Scientist: Which surface of this bacterial NADP oxidoreductase does our nanobody cover?

The target sequence is: MALGHAQALADKVVVDICNPVDFSTFDSLVTPPGVATATLIAAEAPEARFVKAFNTTFAGTLAGGEVDGQPLDVFIATDDEAARTTVTEFVQSAGLNPVDCGPLRRAVELEAFQFVHMTLQDRLGLNWSSAIKILA

The starting nanobody is: QVQLQESGGGLVQAGGSLRLSCVASGRISSISNMVWFRQAPGKERKFVAAIWGGMINYAESVKGRFTISRDNAKNTVHLQMNSLKPEDTAVYYCHSRDYRVDDDYWGKGTQVTVSS

Structure prediction before any mutation:
Amino acid sequence: MALGHAQALADKVVVDICNPVDFSTFDSLVTPPGVATATLIAAEAPEARFVKAFNTTFAGTLAGGEVDGQPLDVFIATDDEAARTTVTEFVQSAGLNPVDCGPLRRAVELEAFQFVHMTLQDRLGLNWSSAIKILA
Amino acid sequence: QVQLQESGGGLVQAGGSLRLSCVASGRISSISNMVWFRQAPGKERKFVAAIWGGMINYAESVKGRFTISRDNAKNTVHLQMNSLKPEDTAVYYCHSRDYRVDDDYWGKGTQVTVSS
Repeated sequence: MALGHAQALADKVVVDICNPVDFSTFDSLVTPPGVATATLIAAEAPEARFVKAFNTTFAGTLAGGEVDGQPLDVFIATDDEAARTTVTEFVQSAGLNPVDCGPLRRAVELEAFQFVHMTLQDRLGLNWSSAIKILA
Repeated sequence: QVQLQESGGGLVQAGGSLRLSCVASGRISSISNMVWFRQAPGKERKFVAAIWGGMINYAESVKGRFTISRDNAKNTVHLQMNSLKPEDTAVYYCHSRDYRVDDDYWGKGTQVTVSS
């Protein structure tokens, strides 16, 4: 989780990979409905070039870089076009598939859908080895 | 039969250690989420530590002193409690949520008493 020291983060690309689960209930995120943690953190460091990415990727699956023989999708949301390019190029260089989700406020939906994805690990017995992927 | 069963509680002097265990049986034995809560006499039940898949979280009051871990082979989650303080005295409960039926399961609790 990125913590704000606004001056130290000026012109830095800051990637938020977090999903703020309420561990006391396992039934929600800790943020109010409609509010992404990424947006709250970005507000604390407005001069940082803030990007939501990798929050939908489990660590074990990311290490392998693929699911079902296909490169993992990495969903990217940001209001900063130069940062979008930087993170997109990084994702491509790692052999992964970047998916441009548009503005940073899409983090609301990304965090929420990843929460669902986490509950499916127990609900469907996926053993934390599944991935979210757009098939087109 | 679905059951969460805590063990390992007892009486210990301040500065000592205890290791709690929570064993899951029945259909919830395969569920990866588990939370330790504690309830002191006359107080509300409070969060202590959680594990879900590989994610771990601690209450600030226990961070650095308590360690949660899972033994998947035995369907058991442990709470190692070091540097115990009298304020850690409580009944400790384990809790799990079964997303297949959208229901919560609680153990009966195990008493931890830390004397000065």

Colleague: It covers a target loop bearing Val21, Phe23, Ser24, Phe26 and Asp27, a helical stretch with Phe115, Met118, Thr119, Asp122 and Arg123, and nearby Trp128. Numbering is sequential along each chain, without an antibody scheme. All structures and effects on binding are computed estimates, untested by experiment.

Scientist: Each step builds on the best design so far. Were the binder to carry Ser32 to Gly and Arg100 to Pro, how would it fare?

Colleague: Likely worse than the start. In CDR1, Ser32 hydrogen-bonds to target Asp122 and Trp128; in CDR3, Arg100 rests against target Arg123. Glycine removes a hydroxyl and proline constrains the backbone, but the variant has no reliable pose to show which matters.

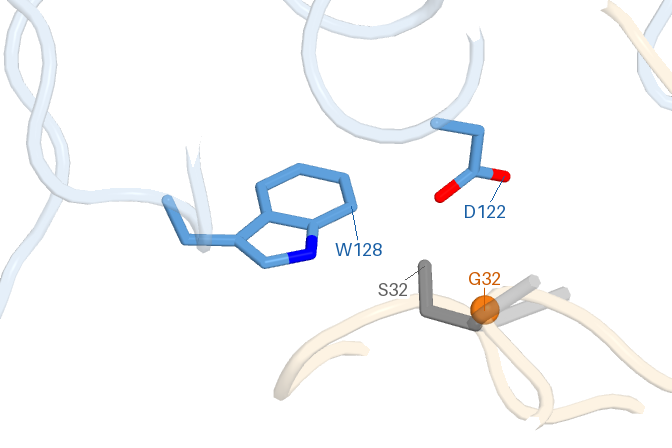
Binder Ser32 to Gly beside target Asp122 and Trp128, with the old side chain gray, the new orange and target residues blue. Dashes in these pictures mark polar contacts in a single prediction; the discussion ignores those that don't recur across predictions.

Scientist: Is binding preserved with Ile51 to Leu and Gly53 to Ala?

Colleague: No, it's predicted to fall. These CDR2 residues only graze target Phe26 and Trp128, respectively, and the variant's placement is uncertain, so contacts don't explain the loss.

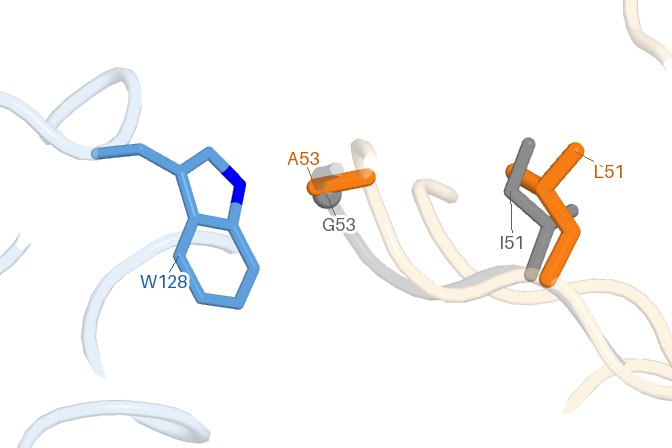
Binder Gly53 to Ala and Ile51 to Leu, with target Trp128.

Scientist: Is Arg97 to Lys with Arg100 to Pro worth pursuing?

Colleague: Not for predicted binding; it's about unchanged. In CDR3, lysine keeps the positive charge and salt bridge to target Asp27, though it loses packing against Phe26. Proline still meets target Arg123, suggesting that contact doesn't require arginine.

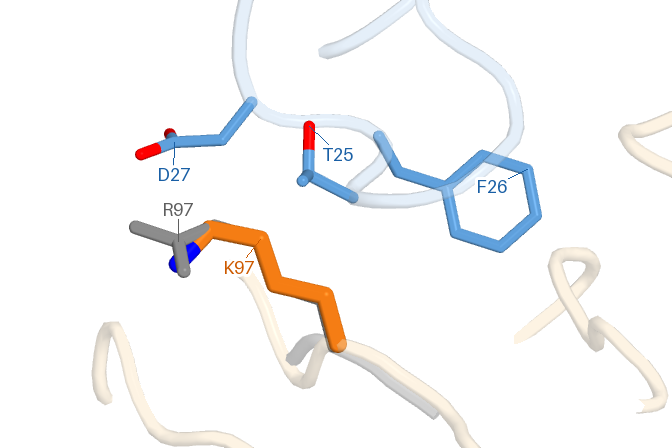
Binder Arg97 to Lys, with target Thr25, Phe26 and Asp27.

Scientist: Does Asn33 to Ser with Arg100 to Tyr sacrifice binding strength?

Colleague: Yes, predicted strength drops. Asn33 in CDR1 lies against target Phe26 and hydrogen-bonds to Asp122. Serine may be too short to do both, but no dependable pose emerges, and the bulky tyrosine could contribute.

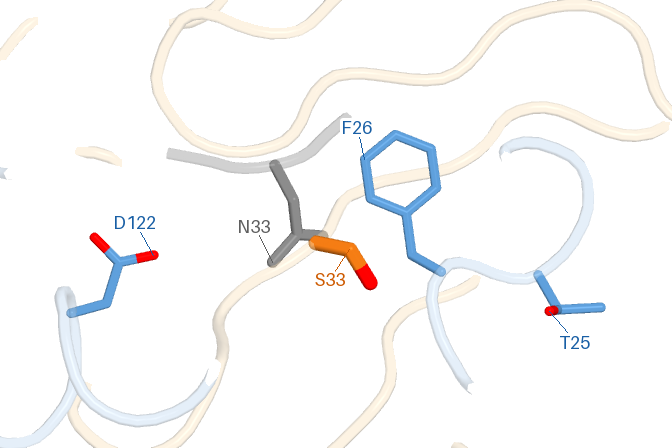
Binder Asn33 to Ser, with target Phe26 and Asp122.

Scientist: How would Ser32 to Gly with Asn57 to Pro fare?

Colleague: Likely on par with the start. Gly32 loses the hydrogen bonds to target Asp122 and Trp128, while Pro57 in CDR2 keeps the contact with target Phe23. Binder Tyr99 gains packing against Asp122, so those bonds may be dispensable or compensated for.

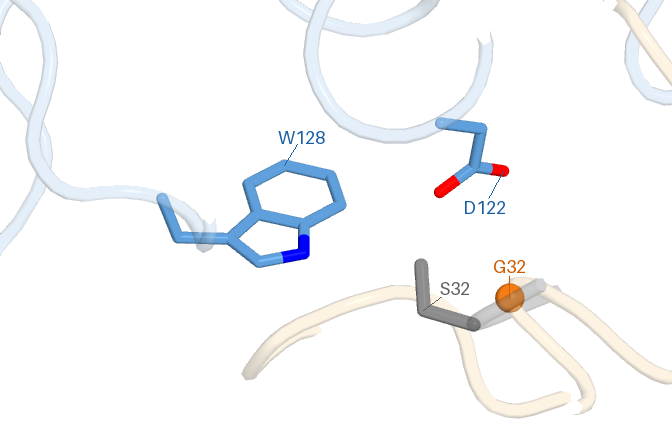
Binder Ser32 to Gly, with target Asp122 and Trp128.

Scientist: Is binding preserved with Met34 to Tyr, Trp52 to Phe, Met55 to Leu and Tyr99 to Asp?

Colleague: No, it's expected to weaken, with no trustworthy pose. Trp52 in CDR2 spans the target's loop and helix and hydrogen-bonds to Asp122, while Met55 covers target Phe23, Met118 and Trp128. Phenylalanine cannot make that bond, and Asp99 replaces a ring beside target Phe26 with a charge. Either could hurt, though neither is isolated.

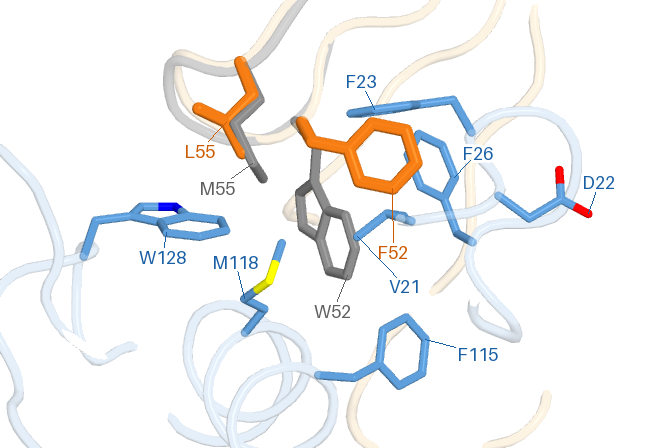
Binder Trp52 to Phe and Met55 to Leu, laid onto the earlier pose, with target Phe23, Phe26, Met118 and Trp128.

Scientist: Is combining Asn33 to Ser, Val35 to Ser, Arg97 to Lys and Tyr99 to Leu worthwhile?

Colleague: No, it's predicted to bind worse. All four original residues touch target Phe26. Smaller or more polar replacements may leave that ring poorly covered, although their contacts are unresolved.

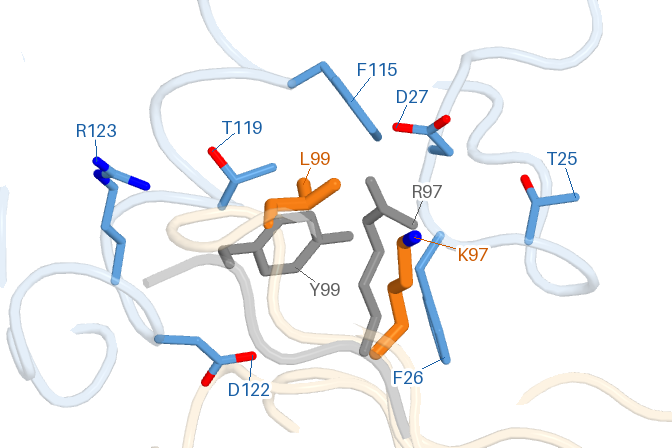
Binder Tyr99 to Leu and Arg97 to Lys, laid onto the earlier pose, with target Phe26, Asp27 and Arg123.

Scientist: Do Ile31 to Val and Tyr99 to Phe cost binding strength?

Colleague: No, modeled strength is about preserved. Without the hydroxyl, Phe99 loses a hydrogen bond to target Phe26's backbone, but it keeps its packing and adds some against Asp122 and Arg123. The shorter Val31 in CDR1 only brushes Asp122, and binder Asp102 gains a salt bridge to Arg123. The start remains the best design so far.

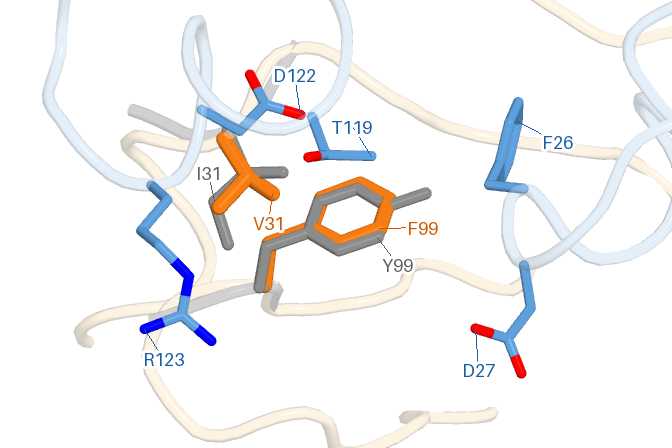
Binder Tyr99 to Phe and Ile31 to Val, with target Phe26, Asp122 and Arg123.

Scientist: Were it to carry Trp52 to Phe, Met55 to Gln, Arg97 to Lys and Tyr99 to Phe, how would it fare?

Colleague: Likely worse, and it cannot be placed reliably. Lys97 and Phe99 are tolerated in earlier steps, so suspicion falls on CDR2, where a smaller ring and a polar glutamine may cover target Met118 and Trp128 less well.

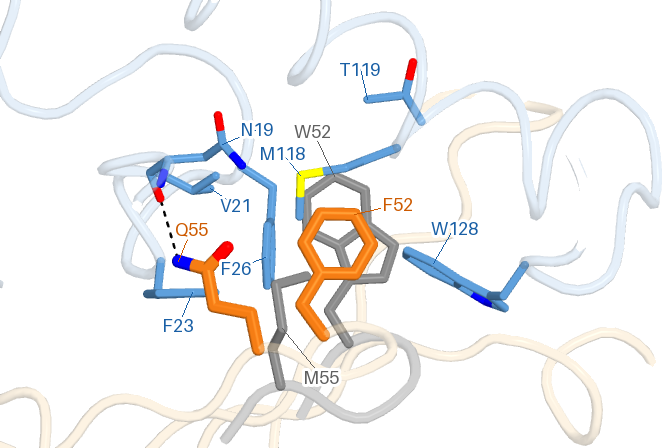
Binder Trp52 to Phe and Met55 to Gln, with target Phe23, Met118 and Trp128.

Scientist: Does binding hold with Ala50 to Val, Gly53 to His, Asn57 to Ile and Tyr99 to Asn?

Colleague: No, computed binding is reduced. Ala50 and Asn57 touch target Phe23, and Gly53 skims Trp128. Added bulk might crowd CDR2, while Asn99 gives up an aromatic ring. Without a settled pose, the cause stays open.

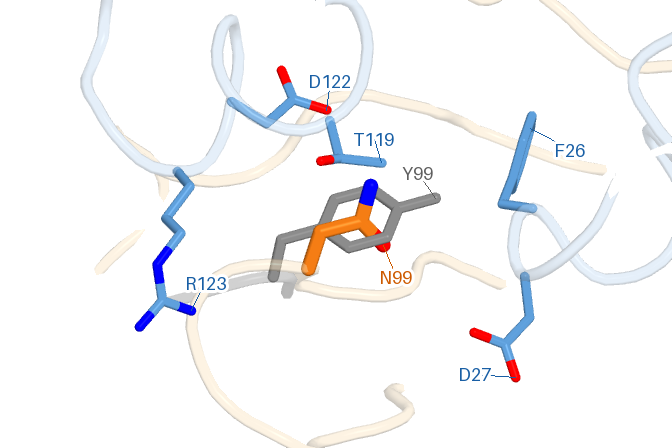
Binder Tyr99 to Asn, laid onto the earlier pose, with target Phe26, Thr119 and Arg123.

Scientist: Is Ser32 to Thr with Tyr99 to Phe worth pursuing?

Colleague: Yes, it's predicted to bind better, and both mutations carry forward. Thr32 keeps serine's hydrogen bonds and adds a methyl group, with its packing shifting from target Trp128 to Asp122. Phe99 again trades its hydroxyl bond for wider contact along the target helix. Its earlier neutral showing hints that threonine helps, but that variant also has Val31.

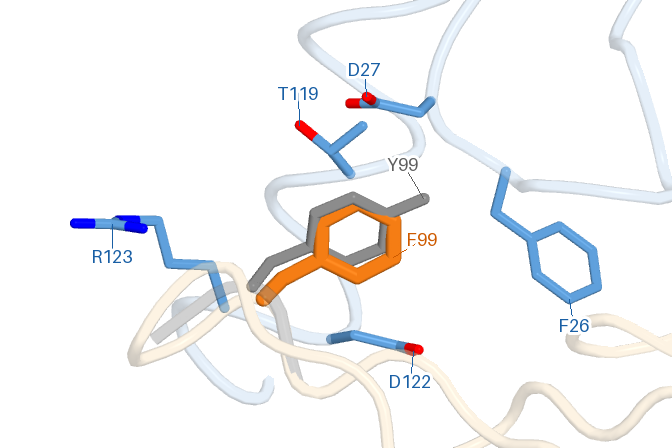
Binder Tyr99 to Phe, with target Phe26, Thr119, Asp122 and Arg123.

Scientist: Do Ile31 to Leu, Val35 to Ala, Met55 to Glu and Arg97 to Lys sacrifice strength?

Colleague: No, predicted strength improves, and all four are kept. Leu31 restores packing against target Asp122, which Ile31 by now only grazes. Ala35 still touches target Phe26, and Lys97 holds the Asp27 salt bridge. Glu55 keeps target Phe23 but leaves Met118 and Trp128.

Binder Trp52 and His95 gain contacts with target Phe23 and Phe26, respectively. A closer fit around that loop may outweigh binder Asp102 approaching the like-charged Asp27, but no single mutation earns the credit.

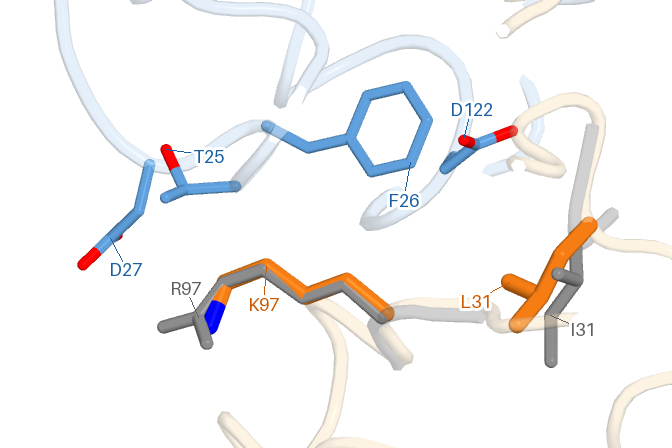
Binder Arg97 to Lys and Ile31 to Leu, with target Phe26, Asp27 and Asp122.

Scientist: How would Trp52 to Val with Phe99 to Leu compare with the best design so far?

Colleague: Likely far worse, with no credible pose. Both rings bridge target Phe26 and the helix around Thr119. Smaller aliphatic side chains probably cannot fill that space, and valine cannot replace tryptophan's hydrogen bond to Asp122.

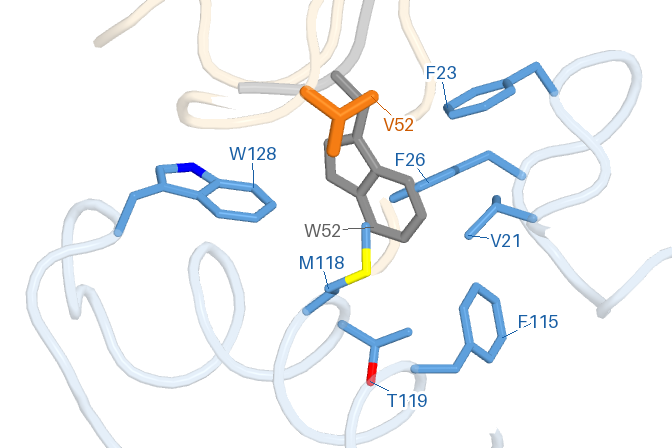
Binder Trp52 to Val, with target Phe23, Phe26, Met118 and Trp128.

Scientist: Is binding preserved with Gly53 to Ala and Phe99 to Tyr?

Colleague: No, it's predicted to fall sharply, and the new contacts are uncertain. Tyr99 fits the starting design, whereas every variant replacing Gly53 fares worse. CDR2 may need glycine's small size or backbone freedom near target Trp128, though the restored hydroxyl might also suit this altered interface poorly.

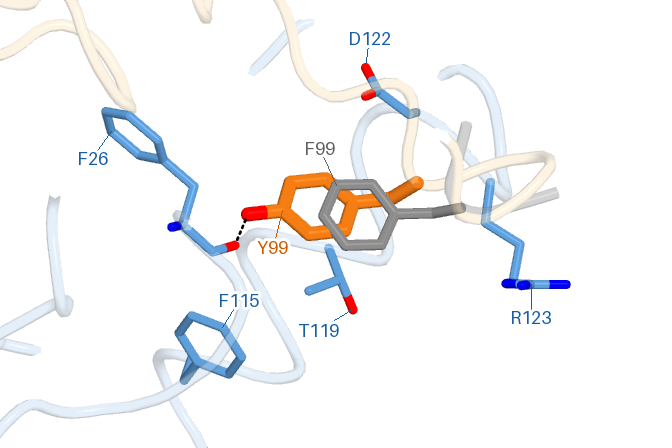
Binder Phe99 to Tyr, with target Phe26, Thr119, Asp122 and Arg123.

Scientist: Is Trp52 to Gly with Arg100 to Gly worth pursuing?

Colleague: No, it's expected to bind far worse, and no convincing pose forms. The mutations remove the ring covering the target's hydrophobic patch and the side chain against Arg123. Since position 100 can tolerate proline, losing tryptophan is the likelier cause, though two glycines could also loosen the loops.

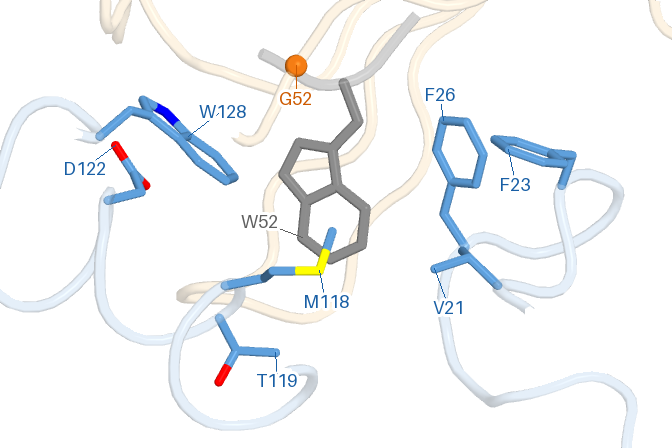
Binder Trp52 to Gly, with target Phe26, Met118, Asp122 and Trp128.

Scientist: Do Met34 to Lys and His95 to Lys give up binding strength?

Colleague: No, modeled strength improves, and both carry forward. In CDR3, Lys95 exchanges histidine's packing against target Phe26 for a hydrogen bond to the Ser24 backbone, a suitable partner for a long, amine-tipped side chain. Position 34 in CDR1 hardly touches the target either way, so Lys95 offers the clearer explanation, though it isn't tested alone.

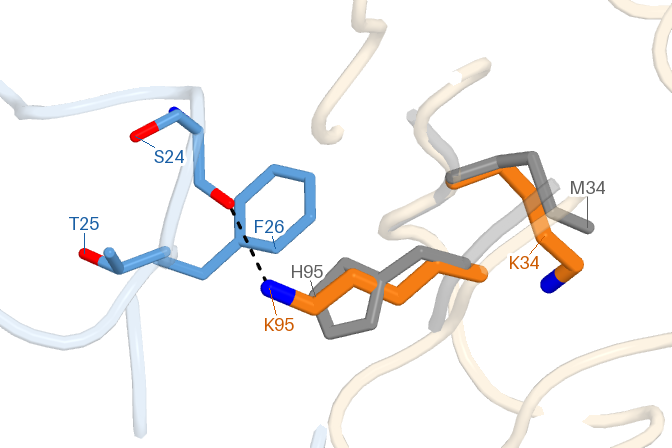
Binder His95 to Lys and Met34 to Lys, with target Ser24, Thr25 and Phe26.

Scientist: Were it to carry Thr32 to Asn, Asn33 to Gln, Lys34 to Leu and Arg100 to Gly, how would it fare?

Colleague: Likely far worse. Gln33 keeps its contacts, but Asn32 loses the hydrogen bonds to target Asp122 and Trp128. Asp122 also loses binder Trp52's bond and Leu31's packing, while binder Asp98 brings a negative charge close. Positions 99 and 100 both lose packing against target Arg123. Together, this suggests a disrupted grip on the helix.

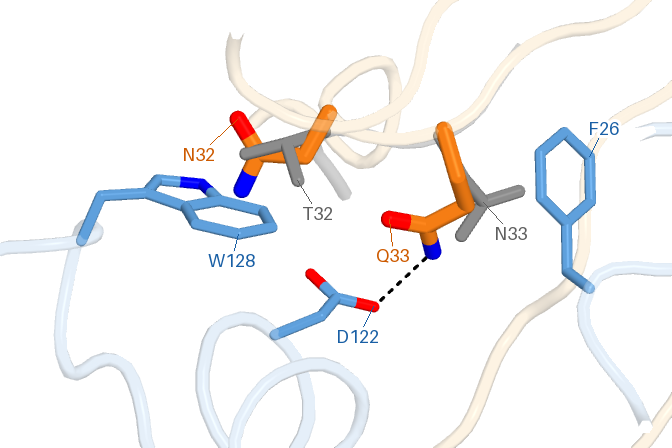
Binder Thr32 to Asn and Asn33 to Gln, with target Phe26, Asp122 and Trp128.

Scientist: Is binding preserved with Lys34 to Leu and Asn57 to Val?

Colleague: No, it's predicted to weaken. Val57 still meets target Phe23, and position 34 remains marginal, so their own contacts don't explain it. Binder Leu31 loses its packing against target Asp122, perhaps through an indirect shift in CDR1.

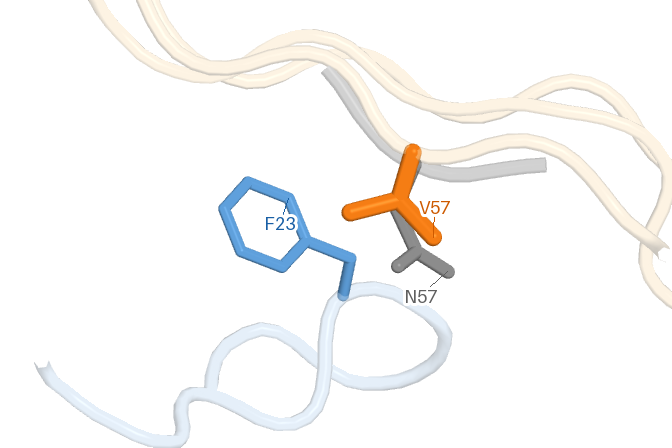
Binder Asn57 to Val, with target Phe23.

Scientist: Which design is best overall?

Colleague: The one carrying Leu31, Thr32, Lys34, Ala35, Glu55, Lys95, Lys97 and Phe99. It's predicted to bind far better than the start, with moderate confidence in the modeled interface.

Its sequence is: QVQLQESGGGLVQAGGSLRLSCVASGRISSLTNKAWFRQAPGKERKFVAAIWGGEINYAESVKGRFTISRDNAKNTVHLQMNSLKPEDTAVYYCKSKDFRVDDDYWGKGTQVTVSS

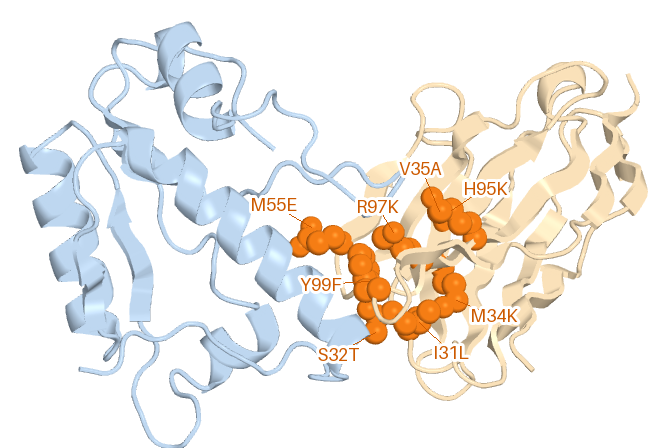
The whole final complex, with the target pale blue, the binder pale orange and side chains that differ from the start as orange spheres.

Scientist: What does this target want from a binder?

Colleague: The predictions favor two aromatic anchors, binder Trp52 and Phe99, bridging the target's Phe26 loop and its helix. Around target Asp122, they favor hydrogen bonds from Thr32, Asn33 and Trp52, with Leu31 packed alongside. Along the target loop, they favor a positive side chain at binder position 97 for Asp27, a long donor such as Lys95 for the Ser24 backbone, and small nonpolar residues at 35 and 50. Framework Phe37 and Phe47 also touch that loop but are never varied.

The mutations come in groups, so individual preferences remain inferences. Still, the predictions argue against shrinking Trp52, replacing Gly53, removing the ring at position 99 or disturbing the hydrogen-bond network around target Asp122.